The target is a DUF7344 domain-containing protein from Halobacteria, and the sequence used here may represent a single domain of it.

Target sequence: MMTHSLDACLRLVADQHRRRIIHHLRHEATGATTFDDLVEQIHRRASDSKNGPPQDRDKLAIQFHHTHLPKLADYGVVEFEHTTGTVRYHPDEQVEAVLDSLPGEVSLPNP

Starting antibody Fv: VH: QITLKESGPTLVKPTQTLTLTCTVSGFSVTNYIIHWIRQPPGKALEWLGVILGGGLKDYNAAFMSRLTITKDNSKNQVVLTMNNMDPVDTATYYCARFIVRHMMFDYWGQGTLVTVSS VL: DIQMTQSPSSLSASVGDRVTITCKASQDIDYRLAWYQQKPGKAPKLLIYDATSRYTGVPDRFSGSGYGTDFTFTISSLQPEDIATYFCQQGYSLPLTFGQGTKLEIK

Modelled complex:
């Protein structure tokens, strides 16, 4: 597997939605979930927030499908099977090290 | 209140090794990323490098042969070591807190001027 | 490495004037540009991030625009306390790189 540069990793995790996706997947017991479940869990967390209007679930799903999951897949930290809707996590040592250095920035559980 | 402070020698002779310590308060180095940056007198800022958890690091290629950055989470410190100092390395050295979501520095130390001369 | 070229290198203007500083990146950096103010002997202070967003506590006379390679920083009505050197910084790739600065003077 080709190792990505640190700046590529930083750009990958700079987006809050991609951080939330990775956070959810790395704490999922099987390392996989469905696209619909992923969108639902992230949407539900955002809707519980006191600091903004509720996100449109359909808009979030479009962003995940067309932008965020493709970028995560291109990096190699997820696989997205369109026919089954399965999103599978492939742990990346560099990505996890960066995220573990950022608890003050990263969070569905720790904003 | 969030602070960063650079400490170490202000005068170094050519060929000597410089060691600077960035001590932070108001946040943990386990929660935020610290970079080292320097500014030669009257010149642009120069990025030196960064260290994260797990030994993950990146250094500016111009300095990488003589640059080491280490982190001590328990002391809330990040340490810069630069070997074989030369008068052209005279600069103000800063540590700064990096915000990954915006790829910018929100808090800087006051800086320390290091003069390299015989 | 991405080169950041600022212009002008120095600028003299009167209180109340509109001041414009430009920064050009040697390659496309999307919106990943920050502007800093640095007064003599002091650390840089963040003003603008993501090309257009004002940092907390920054007066609204400071603004930024641009995308890709060409970026503009504007002070809409210059104040005496705005005497400083202003720098851009690209946040697209490591090594992070900075413009050489624009020294702003009153008069």
């Amino acid at each position: 597997m080709m190792t990505h540069s640190l700046d590529a990793c930083l750009r990958l995790v700079a987006d809050q939605h991609r951080r939330r996706i990775i956070h959810h997947l790395r704490h999922e017991a099987t390392g996989a979930t469905t696209f619909d479940d992923l969108v639902e869990q992230i949407h539900r967390r955002a809707s519980d927030s006191k600091n903004g209007p509720p996100q449109d679930r359909d808009k979030l799903a479009i962003q995940f499908h067309h932008t965020h999951l493709p970028k995560l897949a291109d990096y190699g930290v997820v696989e997205f099977e369109h026919t089954t809707g399965t999103v599978r996590y492939h742990p990346d040592e560099q990505v996890e090290a960066v995220l573990d250095s950022l608890p003050g920035e990263v969070s569905l559980p720790n904003p | 209140q969030i602070t960063l402070k650079e400490s170490g020698p202000t005068l170094v002779k050519p060929t000597q090794t410089l060691t600077l310590t960035c001590t932070v308060s108001g946040f943990s180095v386990t929660n935020y990323i610290i970079h080292w940056i320097r500014q030669p007198p009257g010149k642009a800022l120069e990025w030196l490098g960064v260290i994260l958890g797990g030994g993950l690091k990146d250094y500016n290629a111009a300095f990488m042969s003589r640059l080491t950055i280490t982190k001590d989470n328990s002391k809330n410190q990040v340490v810069l070591t630069m070997n074989n100092m030369d008068p052209v390395d005279t600069a103000t050295y800063y540590c700064a807190r990096f915000i990954v979501r915006h790829m910018m520095f929100d808090y800087w130390g006051q800086g320390t001027l290091v003069t390299v001369s015989s | 490495d991405i080169q950041m070229t600022q212009s002008p290198s120095s600028l003299s203007a009167s209180v109340g004037d509109r001041v414009t500083i430009t920064c050009k990146a040697s390659q496309d950096i999307d919106y990943r540009l920050a502007w800093y103010q640095q007064k003599p002997g002091k650390a840089p202070k963040l003003l603008i991030y993501d090309a257009t967003s004002r940092y907390t506590g920054v007066p609204d006379r400071f603004s930024g625009s641009g995308y890709g390679t060409d970026f503009t920083f504007t002070i809409s009505s210059l104040q005496p306390e705005d005497i400083a050197t202003y720098f851009c910084q690209q946040g697209y790739s490591l090594p992070l790189t900075f413009g050489q600065g624009t020294k702003l003077e009153i008069k």

Numbering is sequential along each chain. Binder residues carry the prefix VH or VL, and unprefixed residues belong to the target. The site joins an N-terminal helical stretch (Leu6, Asp7, Leu10, Arg11, Val13, Ala14, Arg19) to a C-terminal helix and the segment after it (Gln94, Val98, Ser101, Leu102, Pro103, Glu105), presenting both hydrophobic and charged side chains. All structures and binding changes come from computational assessment of predicted interfaces, and none is measured. Each trial is compared with the template, the best design up to that point.

Trial 1 makes the substitution VH M103R, at a CDR-H3 methionine that rests against Leu10. The variant is predicted to be a worse binder. It cannot be placed reliably on the target, which suggests that this template does not readily accommodate arginine at a hydrophobic contact.

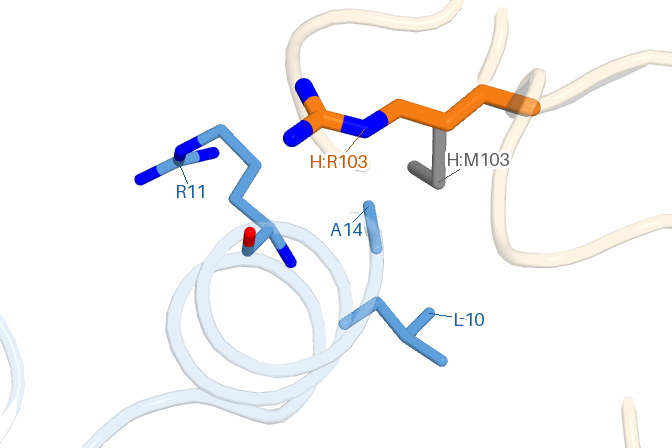
VH M103R overlaid on the template pose near Leu10, Arg11 and Ala14, with the old side chain gray, the new one orange and target residues blue. The close-ups each come from a single predicted structure, whose polar contacts are dashed; the text follows the consensus of the predictions, so the two can differ.

Trial 2 combines VH Y32T and VH R101N. The CDR-H1 tyrosine contacts Glu105, while the CDR-H3 arginine makes a backbone hydrogen bond to Glu105 and lies near the like-charged Arg19. The computed effect on binding is about neutral, and the template is retained. In a shifted pose, VH Thr32 forms a backbone-to-backbone hydrogen bond with Ser101, and VH Asn101 hydrogen-bonds to Arg19. Lost hydrophobic contacts, including VH Ile33 with Leu102 and VH Val100 with Leu10, may offset these gains.

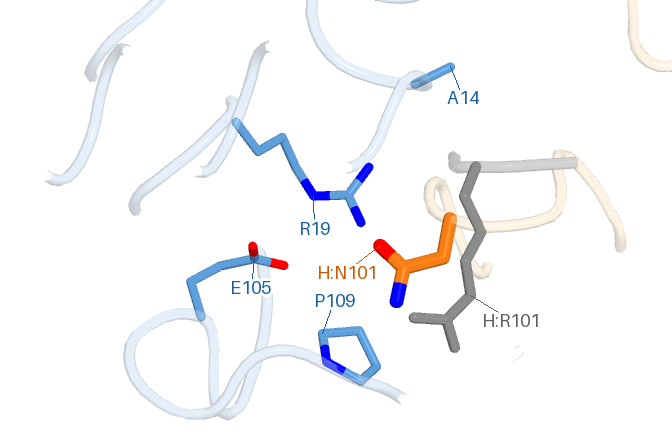
VH R101N with Ala14, Arg19, Glu105 and Pro109.

Trial 3 introduces VH M104V in CDR-H3 and VL T52S in CDR-L2, where neither original residue contacts the target consistently. Were the binder to adopt both, a loss of binding would be expected. No dependable pose emerges, and the contacts do not explain the loss.

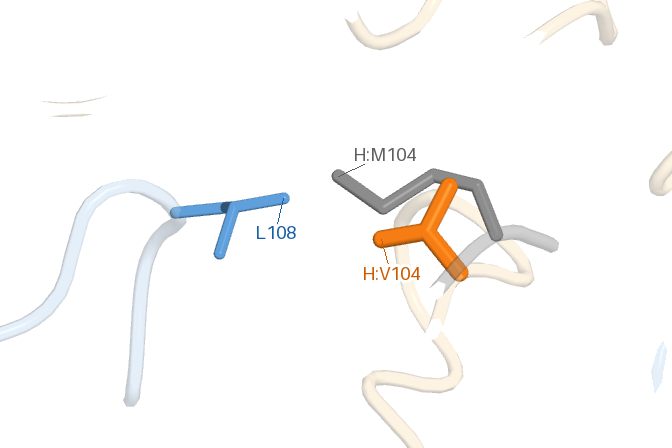
VH M104V with Leu108.

Trial 4 pairs VH R101Y, at the arginine beside Arg19, with VL L94P, at a CDR-L3 leucine that contacts Leu6 and Asp7 and makes a backbone hydrogen bond to Asp7. The prediction marks this variant as a poorer binder, with an uncertain pose. Proline lacks an amide hydrogen and may break the bond to Asp7, although the tyrosine could also be responsible.

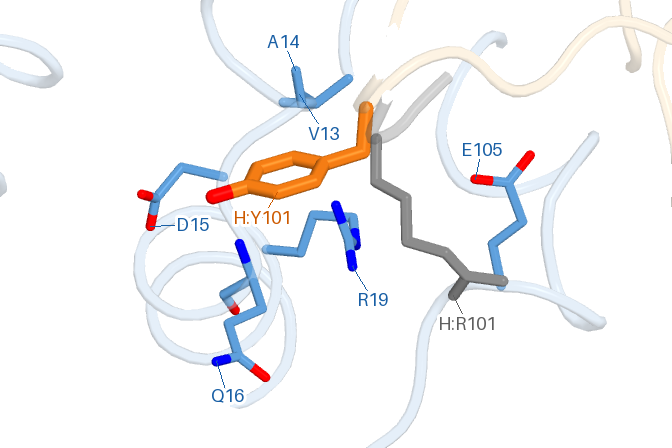
VH R101Y overlaid on the template pose near Ala14, Gln16, Arg19 and Glu105.

Trial 5 makes VH I33Y and VL Y92W. The CDR-H1 isoleucine lies against Leu102, and the CDR-L3 tyrosine meets Arg11 through packing and a backbone hydrogen bond. The modelled effect on binding is negative, and the complex is poorly defined. Both replacements are larger, so crowding at either position is plausible.

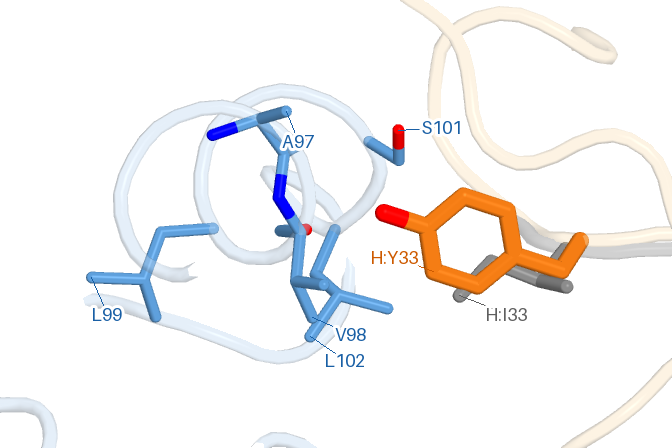
VH I33Y overlaid on the template pose near Val98, Ser101 and Leu102.

Trial 6 combines VH T30S in CDR-H1 with VH F98L in CDR-H3. The threonine only grazes the stretch from Asp100 to Pro103, and the phenylalanine brushes Leu10 and Glu105. Adopting the pair would be expected to weaken binding. The variant has no reliable pose. Such marginal contacts explain little, though either original residue may help shape its loop.

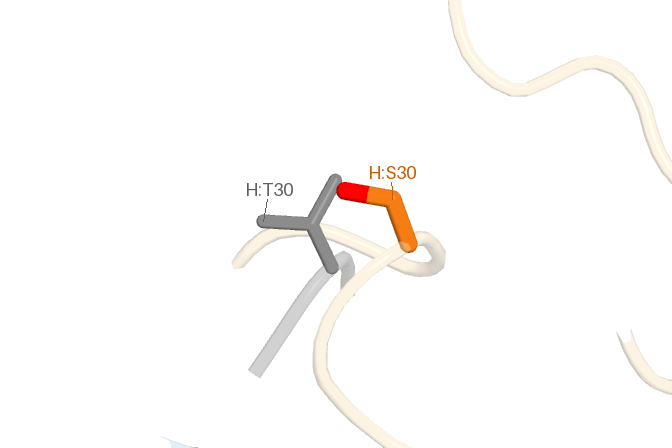
VH T30S, with no target residue close enough to draw.

Trial 7 makes VH R101E alone, reversing the charge of the residue that sits near Arg19 and bonds to Glu105 through the backbone. The variant is predicted to be a better binder and becomes the template. VH Glu101 makes only glancing contact with Ala14 and Arg19. VH Asp58 gains a contact with Leu6, while VH Tyr32 and VH Val100 lose their interactions with Glu105. Relief of repulsion from Arg19 is the likely benefit, since this model shows no salt bridge between the two.

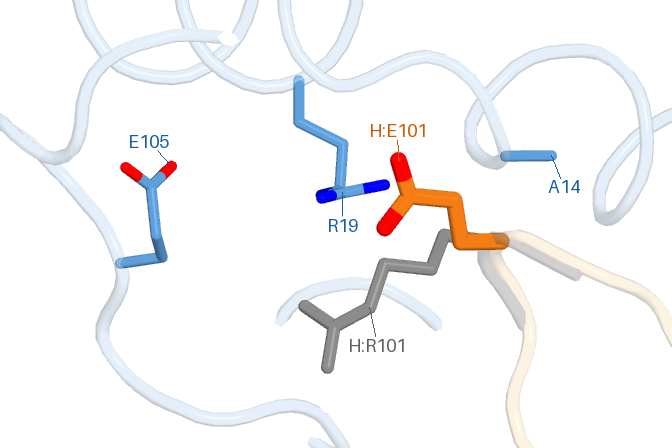
VH R101E with Ala14, Arg19 and Glu105.

Trial 8 introduces VL Y55K and VL Y92L. The first tyrosine, in CDR-L2, has no persistent target contact, and the second lies against Arg11. The computed effect on binding is positive, and both substitutions are carried forward. VL Leu92 keeps the backbone hydrogen bond to Arg11 without the packing. VL Lys55 now contacts the C-terminal Pro111, as do VH His102, VH Met104 and VL Tyr49. This added patch probably accounts for the gain, but the contributions of the two substitutions cannot be separated.

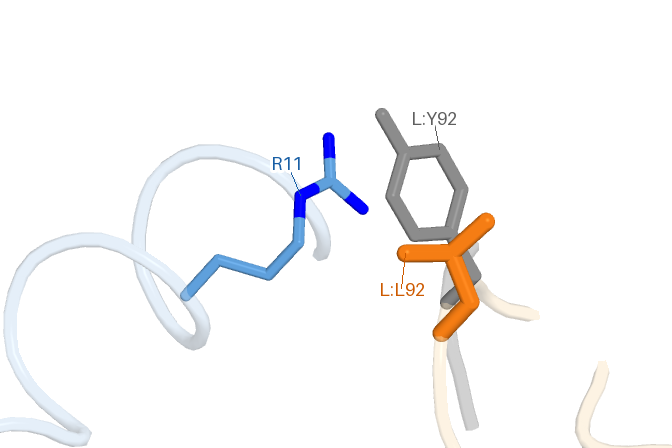
VL Y92L with Arg11.

Trial 9 applies VH M103R to the updated template, in which the methionine still contacts Leu10. Were the binder to take it on, the predicted result would be a large loss of binding. Again no trustworthy pose is found, suggesting that the surrounding interface, as it stands, leaves the charged side chain without a suitable position.

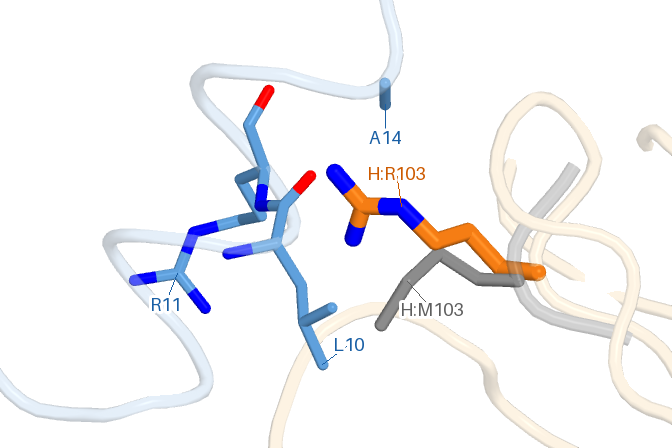
VH M103R overlaid on the template pose near Leu10, Arg11 and Ala14.

Trial 10 combines VH M103R with VH L52V. The methionine contacts Leu10, and the CDR-H2 leucine contacts Leu6, Val98 and Ser101. The double variant is modelled as a better binder and becomes the template. VH Val52 retains Leu6 and Val98, while VH Arg103 forms a salt bridge with Asp7 and lies against Ala14 and the like-charged Arg11. Elsewhere, some contacts with Leu10, Ala97 and Ser101 lapse. Only VH L52V distinguishes this variant from that of trial 9, so the smaller side chain may let the binder settle where the arginine can reach Asp7. Whether valine helps without the arginine is untested.

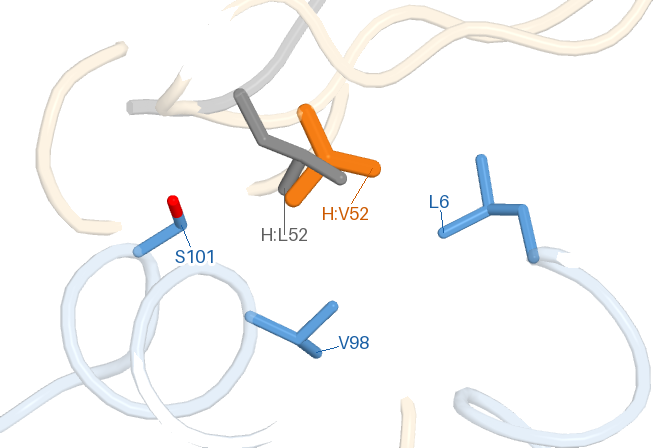
VH L52V with Leu6, Val98 and Ser101.

Trial 11 makes VH F105L, at a CDR-H3 position without steady target contact. The predicted effect on binding is favorable, and the substitution is kept. The leucine likewise does not engage the target, but VH Leu56 gains contacts with Ala97 and Val98, and VH Gly53 loses its backbone hydrogen bond to Ser101. The benefit is presumably indirect, perhaps through repacking within the Fv.

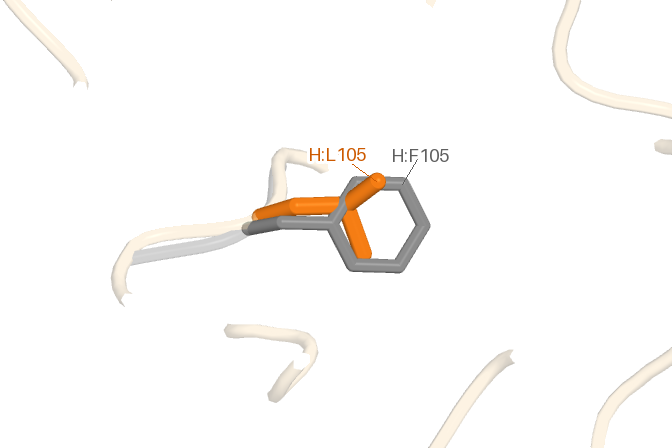
VH F105L, with no target residue close enough to draw.

Trial 12 makes the reversions VH E101R and VH R103M. In the template, the glutamate now contacts Ala14 and forms a salt bridge with Arg19, while the arginine pairs with Asp7 and lies along Arg11. Taking on both would be expected to weaken binding greatly. VH Arg101 hydrogen-bonds to Asn110, and VH Met103 scarcely reaches Leu10. Removal of the salt bridges is a likely cause, although the share of each substitution is unresolved.

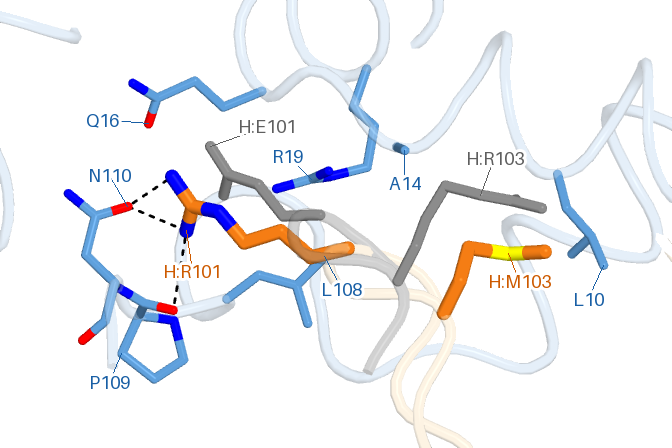
VH E101R and VH R103M with Leu10, Ala14, Arg19 and Asn110.

Trial 13 pairs VH V52A with VL L92I. The valine contacts Leu6 and Val98, and the leucine now only skims Arg11. The variant is predicted to be a far worse binder, and its pose is undetermined. Alanine may be too small to cover the hydrophobic patch, or the β-branched isoleucine may distort CDR-L3.

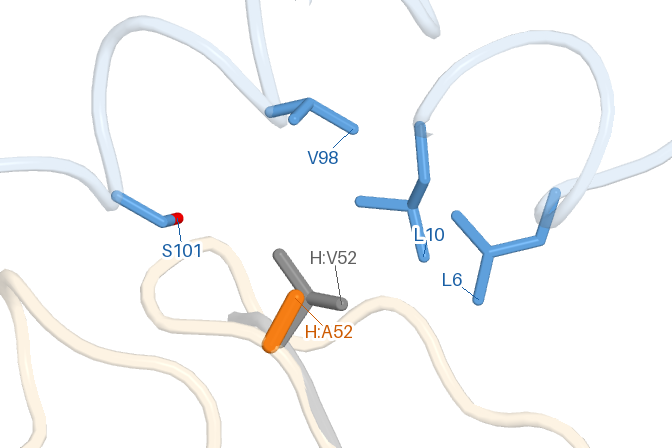
VH V52A overlaid on the template pose near Leu6, Leu10, Val98 and Ser101.

Trial 14 makes VL L94A, at the leucine that meets Asp7 through packing and a backbone hydrogen bond. The modelled effect on binding is roughly neutral, and the template is unchanged. Alanine preserves both interactions, with some contacts exchanged elsewhere, which suggests that the backbone matters more here than side-chain length.

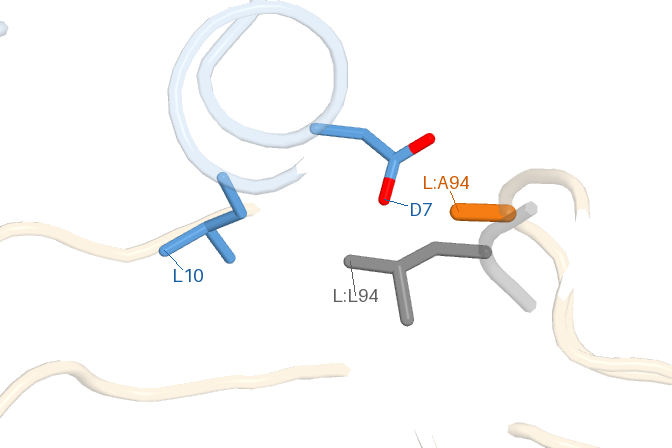
VL L94A with Asp7 and Leu10.

Trial 15 makes VH R103F, replacing the arginine that pairs with Asp7 and lies beside Arg11. Were the binder to adopt it, little change in binding would be expected, so the arginine stays. VH Phe103 rests against Leu10 and Arg11. Hydrophobic packing and the removal of a like charge beside Arg11 probably compensate for the missing salt bridge.

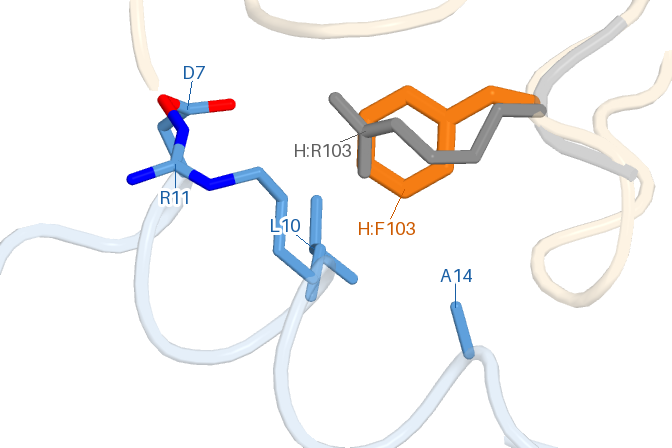
VH R103F with Asp7, Leu10, Arg11 and Ala14.

The best design is that of trial 11, which carries VH L52V, R101E, M103R and F105L together with VL Y55K and Y92L. It is predicted to bind far better than the starting Fv, and its interface is modelled with confidence.

Final sequence: VH: QITLKESGPTLVKPTQTLTLTCTVSGFSVTNYIIHWIRQPPGKALEWLGVIVGGGLKDYNAAFMSRLTITKDNSKNQVVLTMNNMDPVDTATYYCARFIVEHRMLDYWGQGTLVTVSS VL: DIQMTQSPSSLSASVGDRVTITCKASQDIDYRLAWYQQKPGKAPKLLIYDATSRKTGVPDRFSGSGYGTDFTFTISSLQPEDIATYFCQQGLSLPLTFGQGTKLEIK

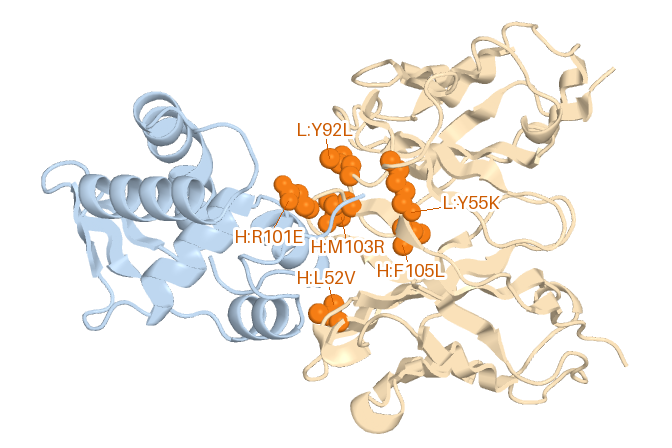
The final complex, with the target pale blue, the binder pale orange and the side chains that differ from the start as orange spheres.

Against this target, the predictions favor aliphatic residues over the hydrophobic part of the site: VH Val52 on Leu6 and Val98, VH Leu56 on Ala97 and Val98, and VH Ile33 and VH Val100 on Leu102. They favor an acidic side chain at VH 101, opposite Arg19. With valine at VH 52, VH 103 can be either an arginine that pairs with Asp7 or a phenylalanine that covers Leu10. VL 94 supplies a backbone hydrogen bond to Asp7 as either leucine or alanine. Contact with Pro111 from CDR-H3 and the region around VL Lys55 also appears beneficial, as does leucine at the non-contacting VH 105.

The predictions disfavor arginine at VH 101, and arginine at VH 103 while VH 52 remains leucine. Proline at VL 94, alanine at VH 52, tyrosine at VH 33 or VH 101, and tryptophan or isoleucine at VL 92 also warrant caution, although each is seen only alongside a second substitution.